The target was the biotin carboxyl carrier protein of bacterial acetyl-CoA carboxylase.

Target sequence: MDINTVKQLAELMDAHGLTRIEVCEGDHRVCLSKQTTTIHSQPPAAGVAPGQAAVPAAAGHPEGAAPVATQDKPGEVLTAPLVGMVYLSPEPGAKPFVAEGQRVKQGDTLCIIEAMKVMNEFTAPRNGVVAEICTENGQLAEFGQPLFRLL

Starting binder sequence: SRELLILMYELYESNLRQNIRVLRRLERMARAGGDSKGLRAMIRRTKEYIRFYEREIRIIERELAQ

A model of the two together, with the target as the first chain:
């Protein structure tokens, strides 16, 4: 990663008020954090990636680990493929792209994720029904954050 | 380095194409009877991002030509 690319990422962090950004490219993961203003700052290091934290080694999940019914809900949870601002509608108060209970077809726009001056269309991967919208309009979504549950 | 410039070019080209694709989708929605203040604002913002990447790509092309 060249110094100029890192500078552009830092400028994006400042422009959007972000304190941490993570970019994944294949096997490479780059994390930037604005930690110059905190005493407990921990600079992220390349190659320190808990992102493959599989199931915790504790086998304590079998029967007593069903904390909320959301884990057992039917359907497929659709997650954010990148960090960005989620827009469920073009603007606050506008008609949303989809509503809970709405039937969708493969390719239908579910939301827009705006990051680094890019509008990313988040579309339905298959036909189905939107059972749940797991995020709020105008919220920052993290990588892998649940956005929708699709039946 | 030249290798980094090529990677940045590819990234910015991909970002430009994505914004253009989304712009066309938003414009179709507006024509289909959903033109609203919010939709027009999103279209405007998407157009601003397109212009940003067009400028950045032109800069990279000049650097690669040297």
């Amino acid at each position: 990663m060249d110094i100029n690319t890192v500078k552009q990422l830092a400028e994006l962090m400042d422009a959007h008020g972000l304190t941490r950004i993570e970019v994944c490219e294949g096997d490479h993961r780059v994390c930037l954090s604005k930690q110059t203003t905190t005493i407990h700052s921990q600079p992220p290091a390349a190659g320190v990636a808990p992102g493959q934290a599989a199931v915790p080694a504790a086998a304590g999940h079998p029967e007593g680990a069903a904390p909320v019914a959301t884990q057992d809900k039917p359907g497929e949870v659709l997650t954010a493929p990148l960090v960005g601002m989620v827009y469920l509608s073009p603007e606050p108060g506008a008609k949303p792209f989809v509503a809970e209970g709405q039937r969708v077809k493969q390719g239908d726009t579910l939301c827009i994720i705006e990051a680094m001056k890019v509008m990313n269309e988040f579309t339905a991967p298959r036909n189905g029904v939107v059972a749940e919208i797991c995020t709020e309009n105008g919220q920052l979504a993290e990588f892998g954050q649940p956005l929708f549950r699709l039946l | 380095s030249r290798e980094l410039l090529i990677l940045m070019y590819e990234l910015y080209e991909s970002n430009l194409r994505q914004n253009i694709r989304v712009l066309r989708r938003l414009e179709r929605m507006a024509r289909a009877g959903g033109d609203s203040k919010g939709l027009r604002a999103m279209i405007r913002r998407t157009k601003e991002y397109i212009r940003f990447y067009e400028r950045e790509i032109r800069i990279i092309e000049r650097e690669l030509a040297q």

All structures and effects on binding described here were computational predictions, and none was measured.

## Step 1: Positions 4, 42 and 45

Leu4→Ile, Met42→Gln and Arg45→His were computed to be strongly unfavorable, and the starting binder remained the reference. In its second helix, Met42 had rested against target Tyr87 and Pro90, and Arg45 had formed a salt bridge with target Glu114. Leu4 had no lasting contact. The variant could not be placed reliably, so its cost could not be traced to any one mutation.

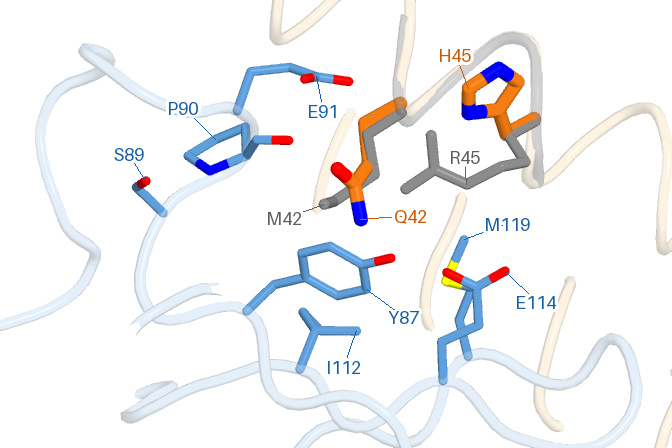
Met42→Gln and Arg45→His, overlaid on the earlier pose near target Tyr87, Pro90 and Glu114, with old side chains gray, new ones orange and target residues blue. The close-ups each come from a single predicted structure, whose polar contacts are dashed; the description keeps to bonds found in a majority of the models.

## Step 2: Positions 1, 8 and 49

Ser1→Gly, Met8→Phe and Tyr49→Met were expected to hurt binding and were dropped. Tyr49, in the second helix, had lain against target Glu114, Lys117 and Met119 and hydrogen-bonded to Glu114. Methionine kept the packing but lost the bond. The binder shifted, and its Thr46 left target Met119. Gly1 made no steady contact, and new contacts, including Phe8 with target Leu12, apparently did not compensate.

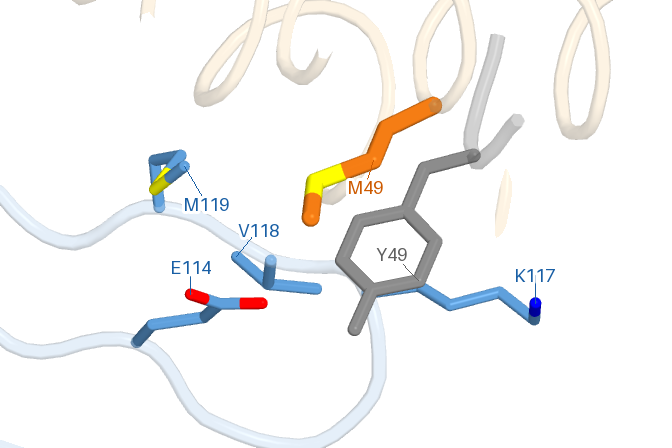
Tyr49→Met beside target Glu114, Lys117 and Met119.

## Step 3: Positions 8, 25 and 38

The combination of Met8→Asn, Arg25→Gln and Gly38→Ile was computed to be highly unfavorable and was discarded. No dependable binding arrangement emerged. Glutamine could not reproduce the salt bridge from Arg25, in the first helix, to target Glu121. Loop residue Gly38 had just grazed target Pro90 and Glu91, where a branched side chain may have been hard to accommodate.

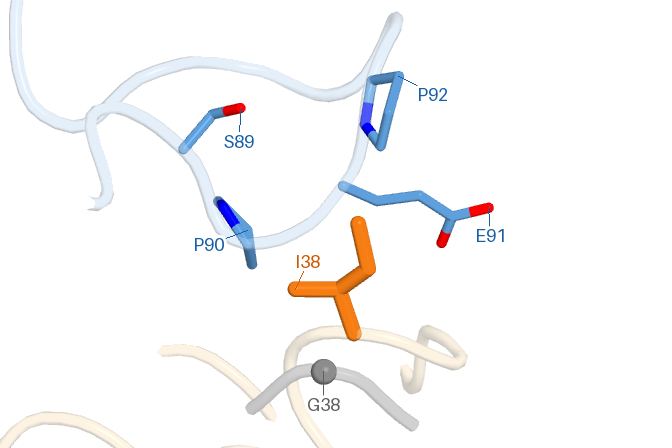
Gly38→Ile near target Pro90 and Glu91.

## Step 4: Positions 25 and 49

Arg25→Glu with Tyr49→Asn was expected to hurt, so the reference stood. Glu25 put a negative charge beside target Glu121, probably turning attraction into repulsion, and lacked arginine's hydrogen bond to target Thr109. In a shifted pose, Asn49 hydrogen-bonded to target Glu114 and the Lys117 backbone but no longer packed against Glu114 or Met119. Either mutation could have been responsible.

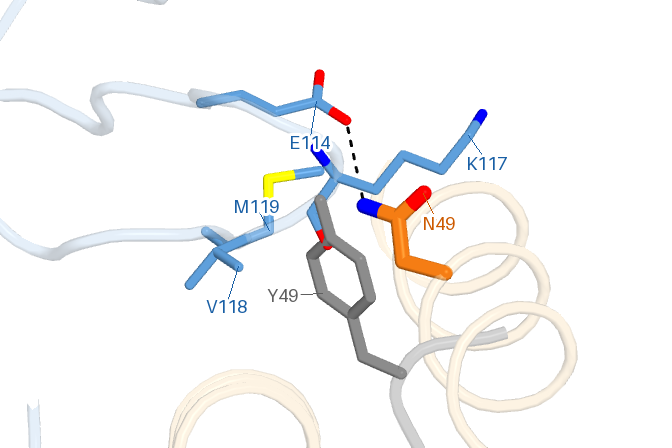
Tyr49→Asn among target Glu114, Lys117 and Met119.

## Step 5: Positions 39 and 53

Leu39→Ala and Tyr53→Trp were computed to be favorable, and this variant became the reference. The smaller Ala39 still touched target Pro90 from the binder's loop. Trp53, in the second helix, kept the packing against target Lys117 and Val118, while its hydrogen bond went to the backbone of Lys117 instead of Met116. The binder repositioned, and its Met42 reached target Ile112. Less bulk in the loop and a broader ring may together have improved the fit.

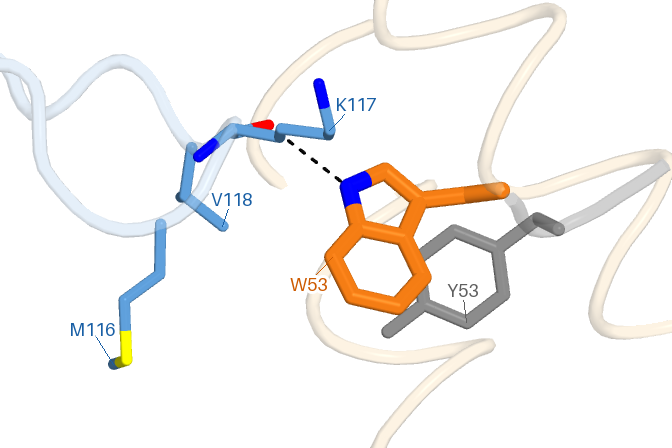
Tyr53→Trp next to target Met116, Lys117 and Val118.

## Step 6: Positions 7, 19 and 25

Leu7→Lys, Asn19→Phe and Arg25→Met were expected to hurt severely and were not kept. The complex was too uncertain to interpret. All lay in the first helix, where Leu7 had touched target Leu9, Arg25 had paired with target Glu121, and Asn19 had hydrogen-bonded to the backbone of target Lys117 and Met119. A phenyl ring could not make those backbone bonds, although its share of the damage was unknown.

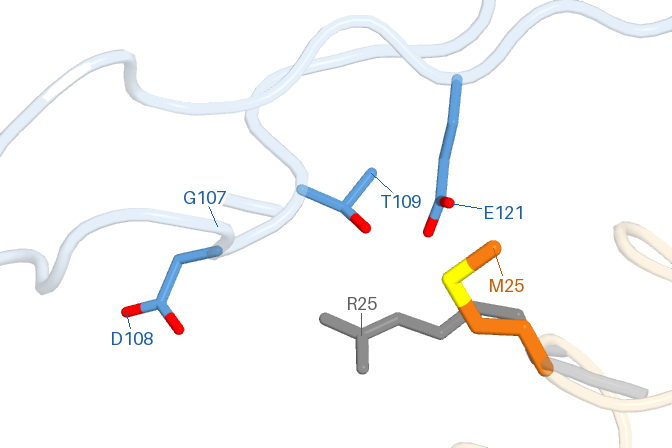
Arg25→Met, superimposed on the earlier pose near target Thr109 and Glu121.

## Step 7: Positions 26, 29 and 42

Leu26→Tyr, Met29→Leu and Met42→Ile were computed to be unfavorable and were set aside. In the first helix, Tyr26 gained a hydrogen bond to target Glu121, but Leu29 lost methionine's contact with target Phe97. Ile42 reached Phe97 while giving up target Tyr87. Binder Ala39 and Thr46 also lost their packing. The long, flexible methionines may have followed this surface better than branched side chains did.

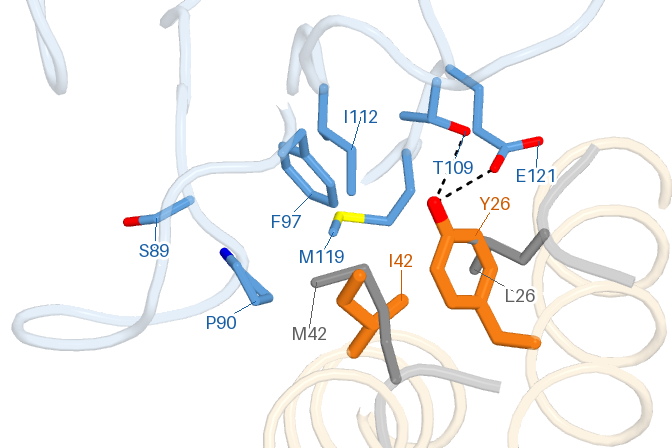
Met42→Ile and Leu26→Tyr with target Pro90, Phe97, Ile112 and Glu121.

## Step 8: Positions 39 and 49

Ala39→Val and Tyr49→Trp were expected to hurt and left the reference unchanged. Val39 only brushed target Pro90, and Trp49 hydrogen-bonded to target Glu114 without packing against it. As the binder moved, its Ala41 left target Glu91 and its Met42 left target Ile112. The added bulk seemed to disturb the fit more than it extended it.

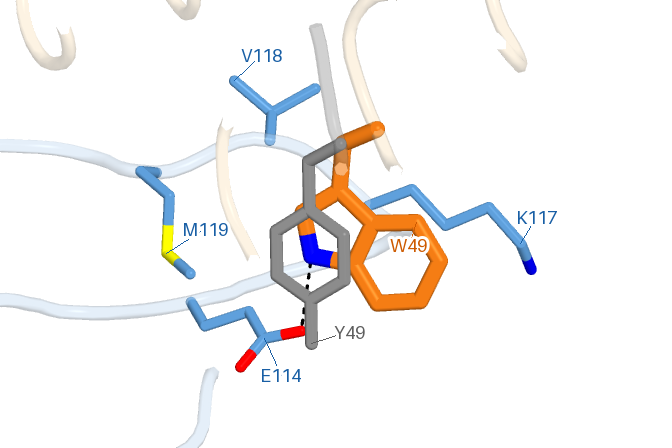
Tyr49→Trp against target Glu114, Lys117 and Met119.

## Step 9: Positions 19 and 39

Asn19→Ser and Ala39→Leu were computed to be very unfavorable and were rejected. Serine appeared too short to make asparagine's bonds to the backbone of target Lys117 and Met119, and neighboring binder Gln18 lost its own bond to Met119. Leu39 still met target Pro90, with other contacts gained and lost nearby. Because the starting binder had accommodated Leu39, the missing backbone bonds were the likelier main cause.

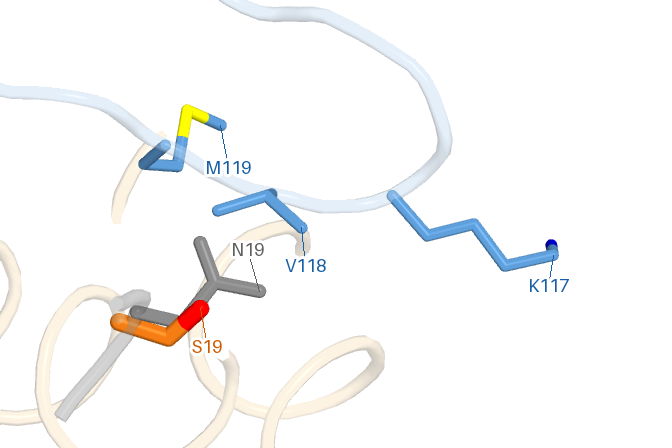
Asn19→Ser facing target Lys117, Val118 and Met119.

## Step 10: Positions 25 and 34

Arg25→Met and Gly34→Asp were expected to help, and both entered the reference. Met25 gave up the interactions with target Thr109 and Glu121 and settled against target Phe97, while binder Val22 took over from Met42 in touching target Ile112. Position 34, in the loop, had no steady contact before or after. Nonpolar packing thus seemed able to replace an exposed salt bridge, and the result in step 6 probably reflected the other mutations there.

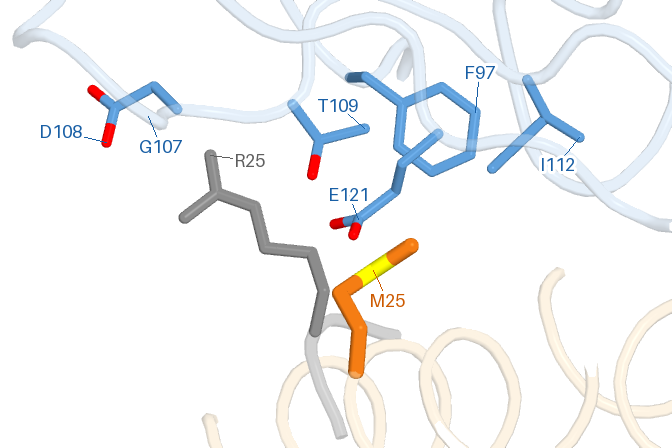
Arg25→Met among target Phe97, Thr109, Ile112 and Glu121.

## Step 11: Positions 10, 19 and 35

Glu10→Leu, Asn19→Asp and Asp35→Ser were computed to be roughly neutral and were not adopted. Asp19, similar in shape to asparagine but unable to donate a side-chain hydrogen bond, held the backbone of target Met119 and released that of Lys117. In the shifted pose, Leu10 gained packing against target Val6 and Ala10, which may have offset the loss. Ser35 made no lasting contact.

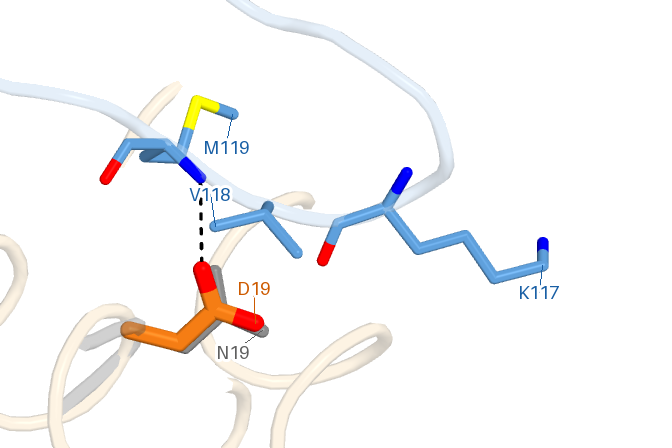
Asn19→Asp near target Lys117 and Met119, with the old binder overlaid on the new pose.

## Step 12: Positions 7 and 19

Leu7→His and Asn19→His were expected to hurt greatly, and neither was retained. The binder found no credible placement. Histidine can form hydrogen bonds, but its ring may not have fitted where Asn19 met the target backbone. As in step 6, replacing Leu7, which had touched target Leu9, could also have mattered.

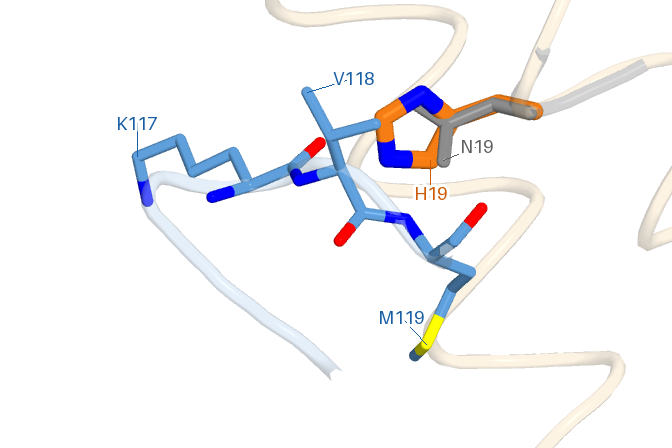
Asn19→His, laid over the earlier pose beside target Lys117, Val118 and Met119.

## Step 13: Positions 1, 22 and 42

Ser1→Tyr, Val22→Trp and Met42→Phe were computed to be strongly unfavorable and were abandoned. Ser1 had hydrogen-bonded to target Gln8, Val22 had fitted against target Ile112 and Met119, and Met42 had covered target Tyr87 and Pro90. Large rings may have crowded these sites, but the prediction gave no trustworthy structure to confirm it.

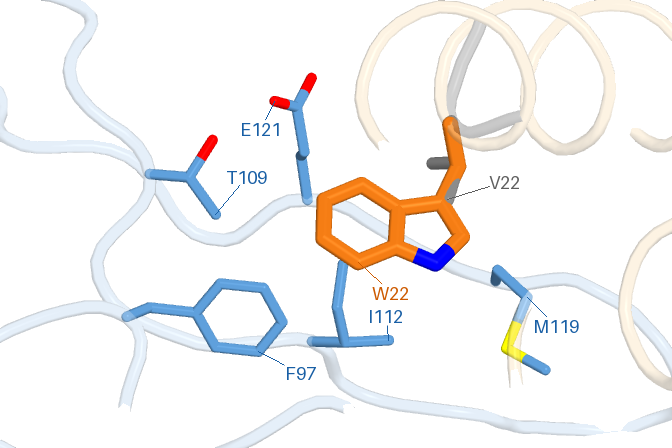
Val22→Trp, placed on the earlier pose near target Phe97, Ile112 and Met119.

## Step 14: Positions 35 and 37

Asp35→Ser and Lys37→Gly were expected to make little difference, and the reference was kept. In this part of the loop, position 35 made no steady contact and position 37 only skimmed target Glu91, before and after. A new hydrogen bond from the backbone of binder Arg40 to Glu91 brought no evident benefit.

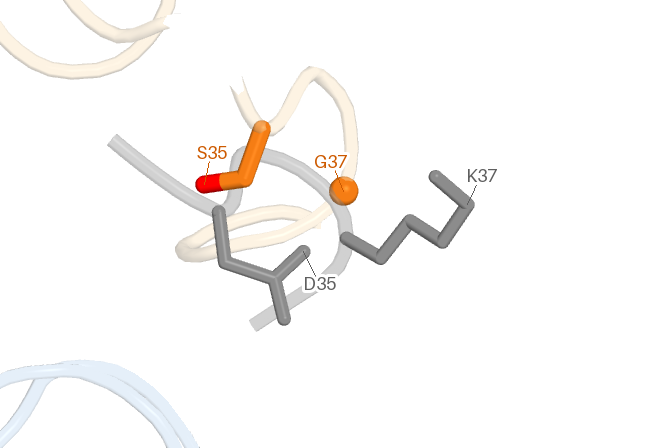
Lys37→Gly and Asp35→Ser, with the old binder overlaid on the new pose and no target residue near enough to draw.

## Step 15: Positions 1 and 49

Ser1→Glu with Tyr49→Lys was computed to be highly unfavorable and was not carried forward. Lys49 formed a salt bridge with target Glu114, but the binder shifted. Its Gln18 lost the backbone bond to target Met119, its Val22 left target Ile112, and its Arg45 left Met119 while bonding to target Tyr87. Glu1 also lacked the bond to target Gln8. A complementary charge was apparently a poor substitute for the ring.

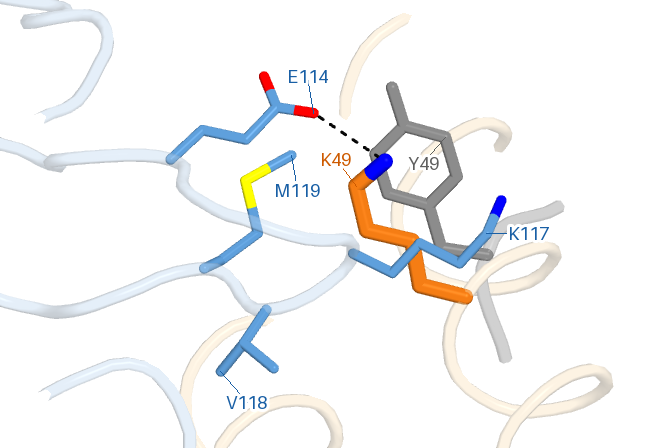
Tyr49→Lys alongside target Glu114, Lys117 and Met119.

## Step 16: Positions 45 and 49

Arg45→Thr and Tyr49→Phe were computed to be about neutral, so the reference stood. The salt bridge and hydrogen bond to target Glu114 both vanished, yet Thr45 still touched target Met119, and Phe49 preserved all of tyrosine's packing. This suggested that the ring's shape mattered more than the polar bonds to Glu114.

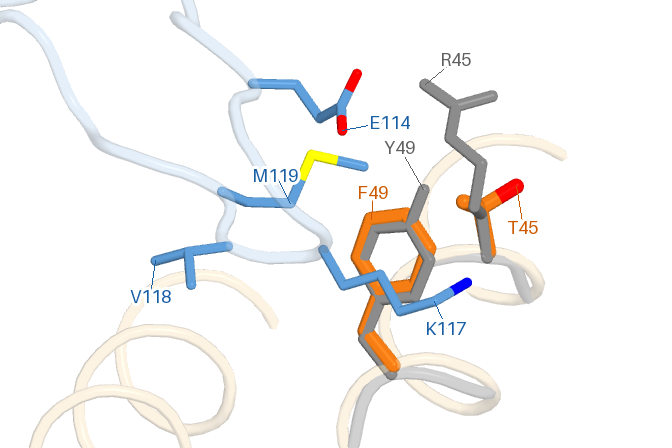
Tyr49→Phe and Arg45→Thr near target Glu114, Lys117 and Met119, with the old binder superimposed on the new pose.

## Step 17: Positions 3 and 35

Glu3→Ala and Asp35→Ser were expected neither to help nor to hurt appreciably, and were left out. Although the binder moved, neither position 3 in the first helix nor position 35 in the loop engaged the target steadily, before or after.

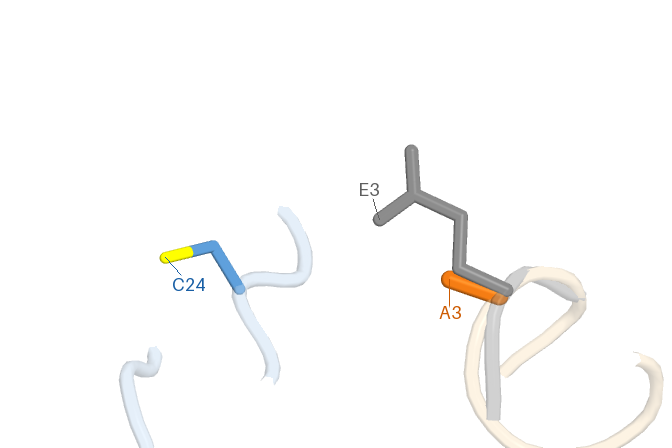
Glu3→Ala near target Cys24, with the old binder laid over the new pose.

## Step 18: Positions 18, 35 and 36

Gln18→Lys, Asp35→Ser and Ser36→Pro were computed to be favorable and gave the new reference. Lys18 kept the packing against target Val118 but lost glutamine's bond to the Met119 backbone. Ser35 lightly touched target Pro90, and Pro36 made no steady contact. These contacts did not explain the gain. Since Asp35→Ser had appeared in several neutral variants, a positive charge facing an acidic target or a loop stiffened by proline seemed more plausible.

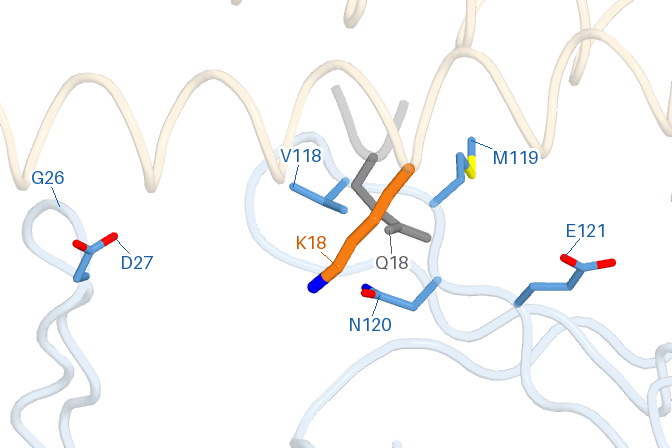
Gln18→Lys near target Asp27, Val118, Met119 and Glu121.

## What the predictions favored

The best design came from step 18 and carried Gln18→Lys, Arg25→Met, Gly34→Asp, Asp35→Ser, Ser36→Pro, Leu39→Ala and Tyr53→Trp. It was expected to bind far better than the starting binder, with a well-defined predicted interface.

Final binder sequence: SRELLILMYELYESNLRKNIRVLRMLERMARAGDSPKGARAMIRRTKEYIRFWEREIRIIERELAQ

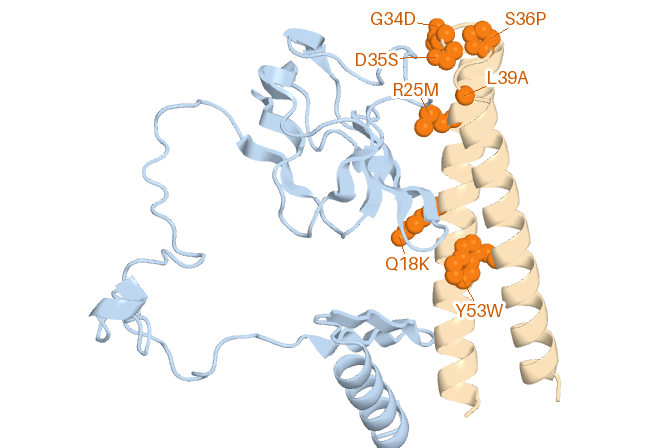
The final complex, with the target pale blue, the binder pale orange and side chains that differ from the start as orange spheres.

The predictions favored a binder that gripped target Lys117, Val118 and Met119. At binder position 19, this called for asparagine, or perhaps aspartate, to bond to the target backbone. Position 49 preferred tyrosine or phenylalanine, and tryptophan suited position 53. Binder Asn15, Lys18, Arg45, Thr46 and Phe52 packed around the same stretch.

Against target Tyr87, Pro90, Phe97 and Ile112, the predictions favored compact Val22, small Ala39 and flexible methionines at 25, 29 and 42. Binder Arg21 and Arg45 paired with target Glu121 and Glu114, although the salt bridges given up at 25 and 45 appeared dispensable.

The choices to avoid were serine or a ring at 19, large aromatics at 22 and 42, a negative charge beside target Glu121, and tryptophan or the nonaromatic residues tried at 49. Because every mutation was tested alongside others, these preferences remained inferences.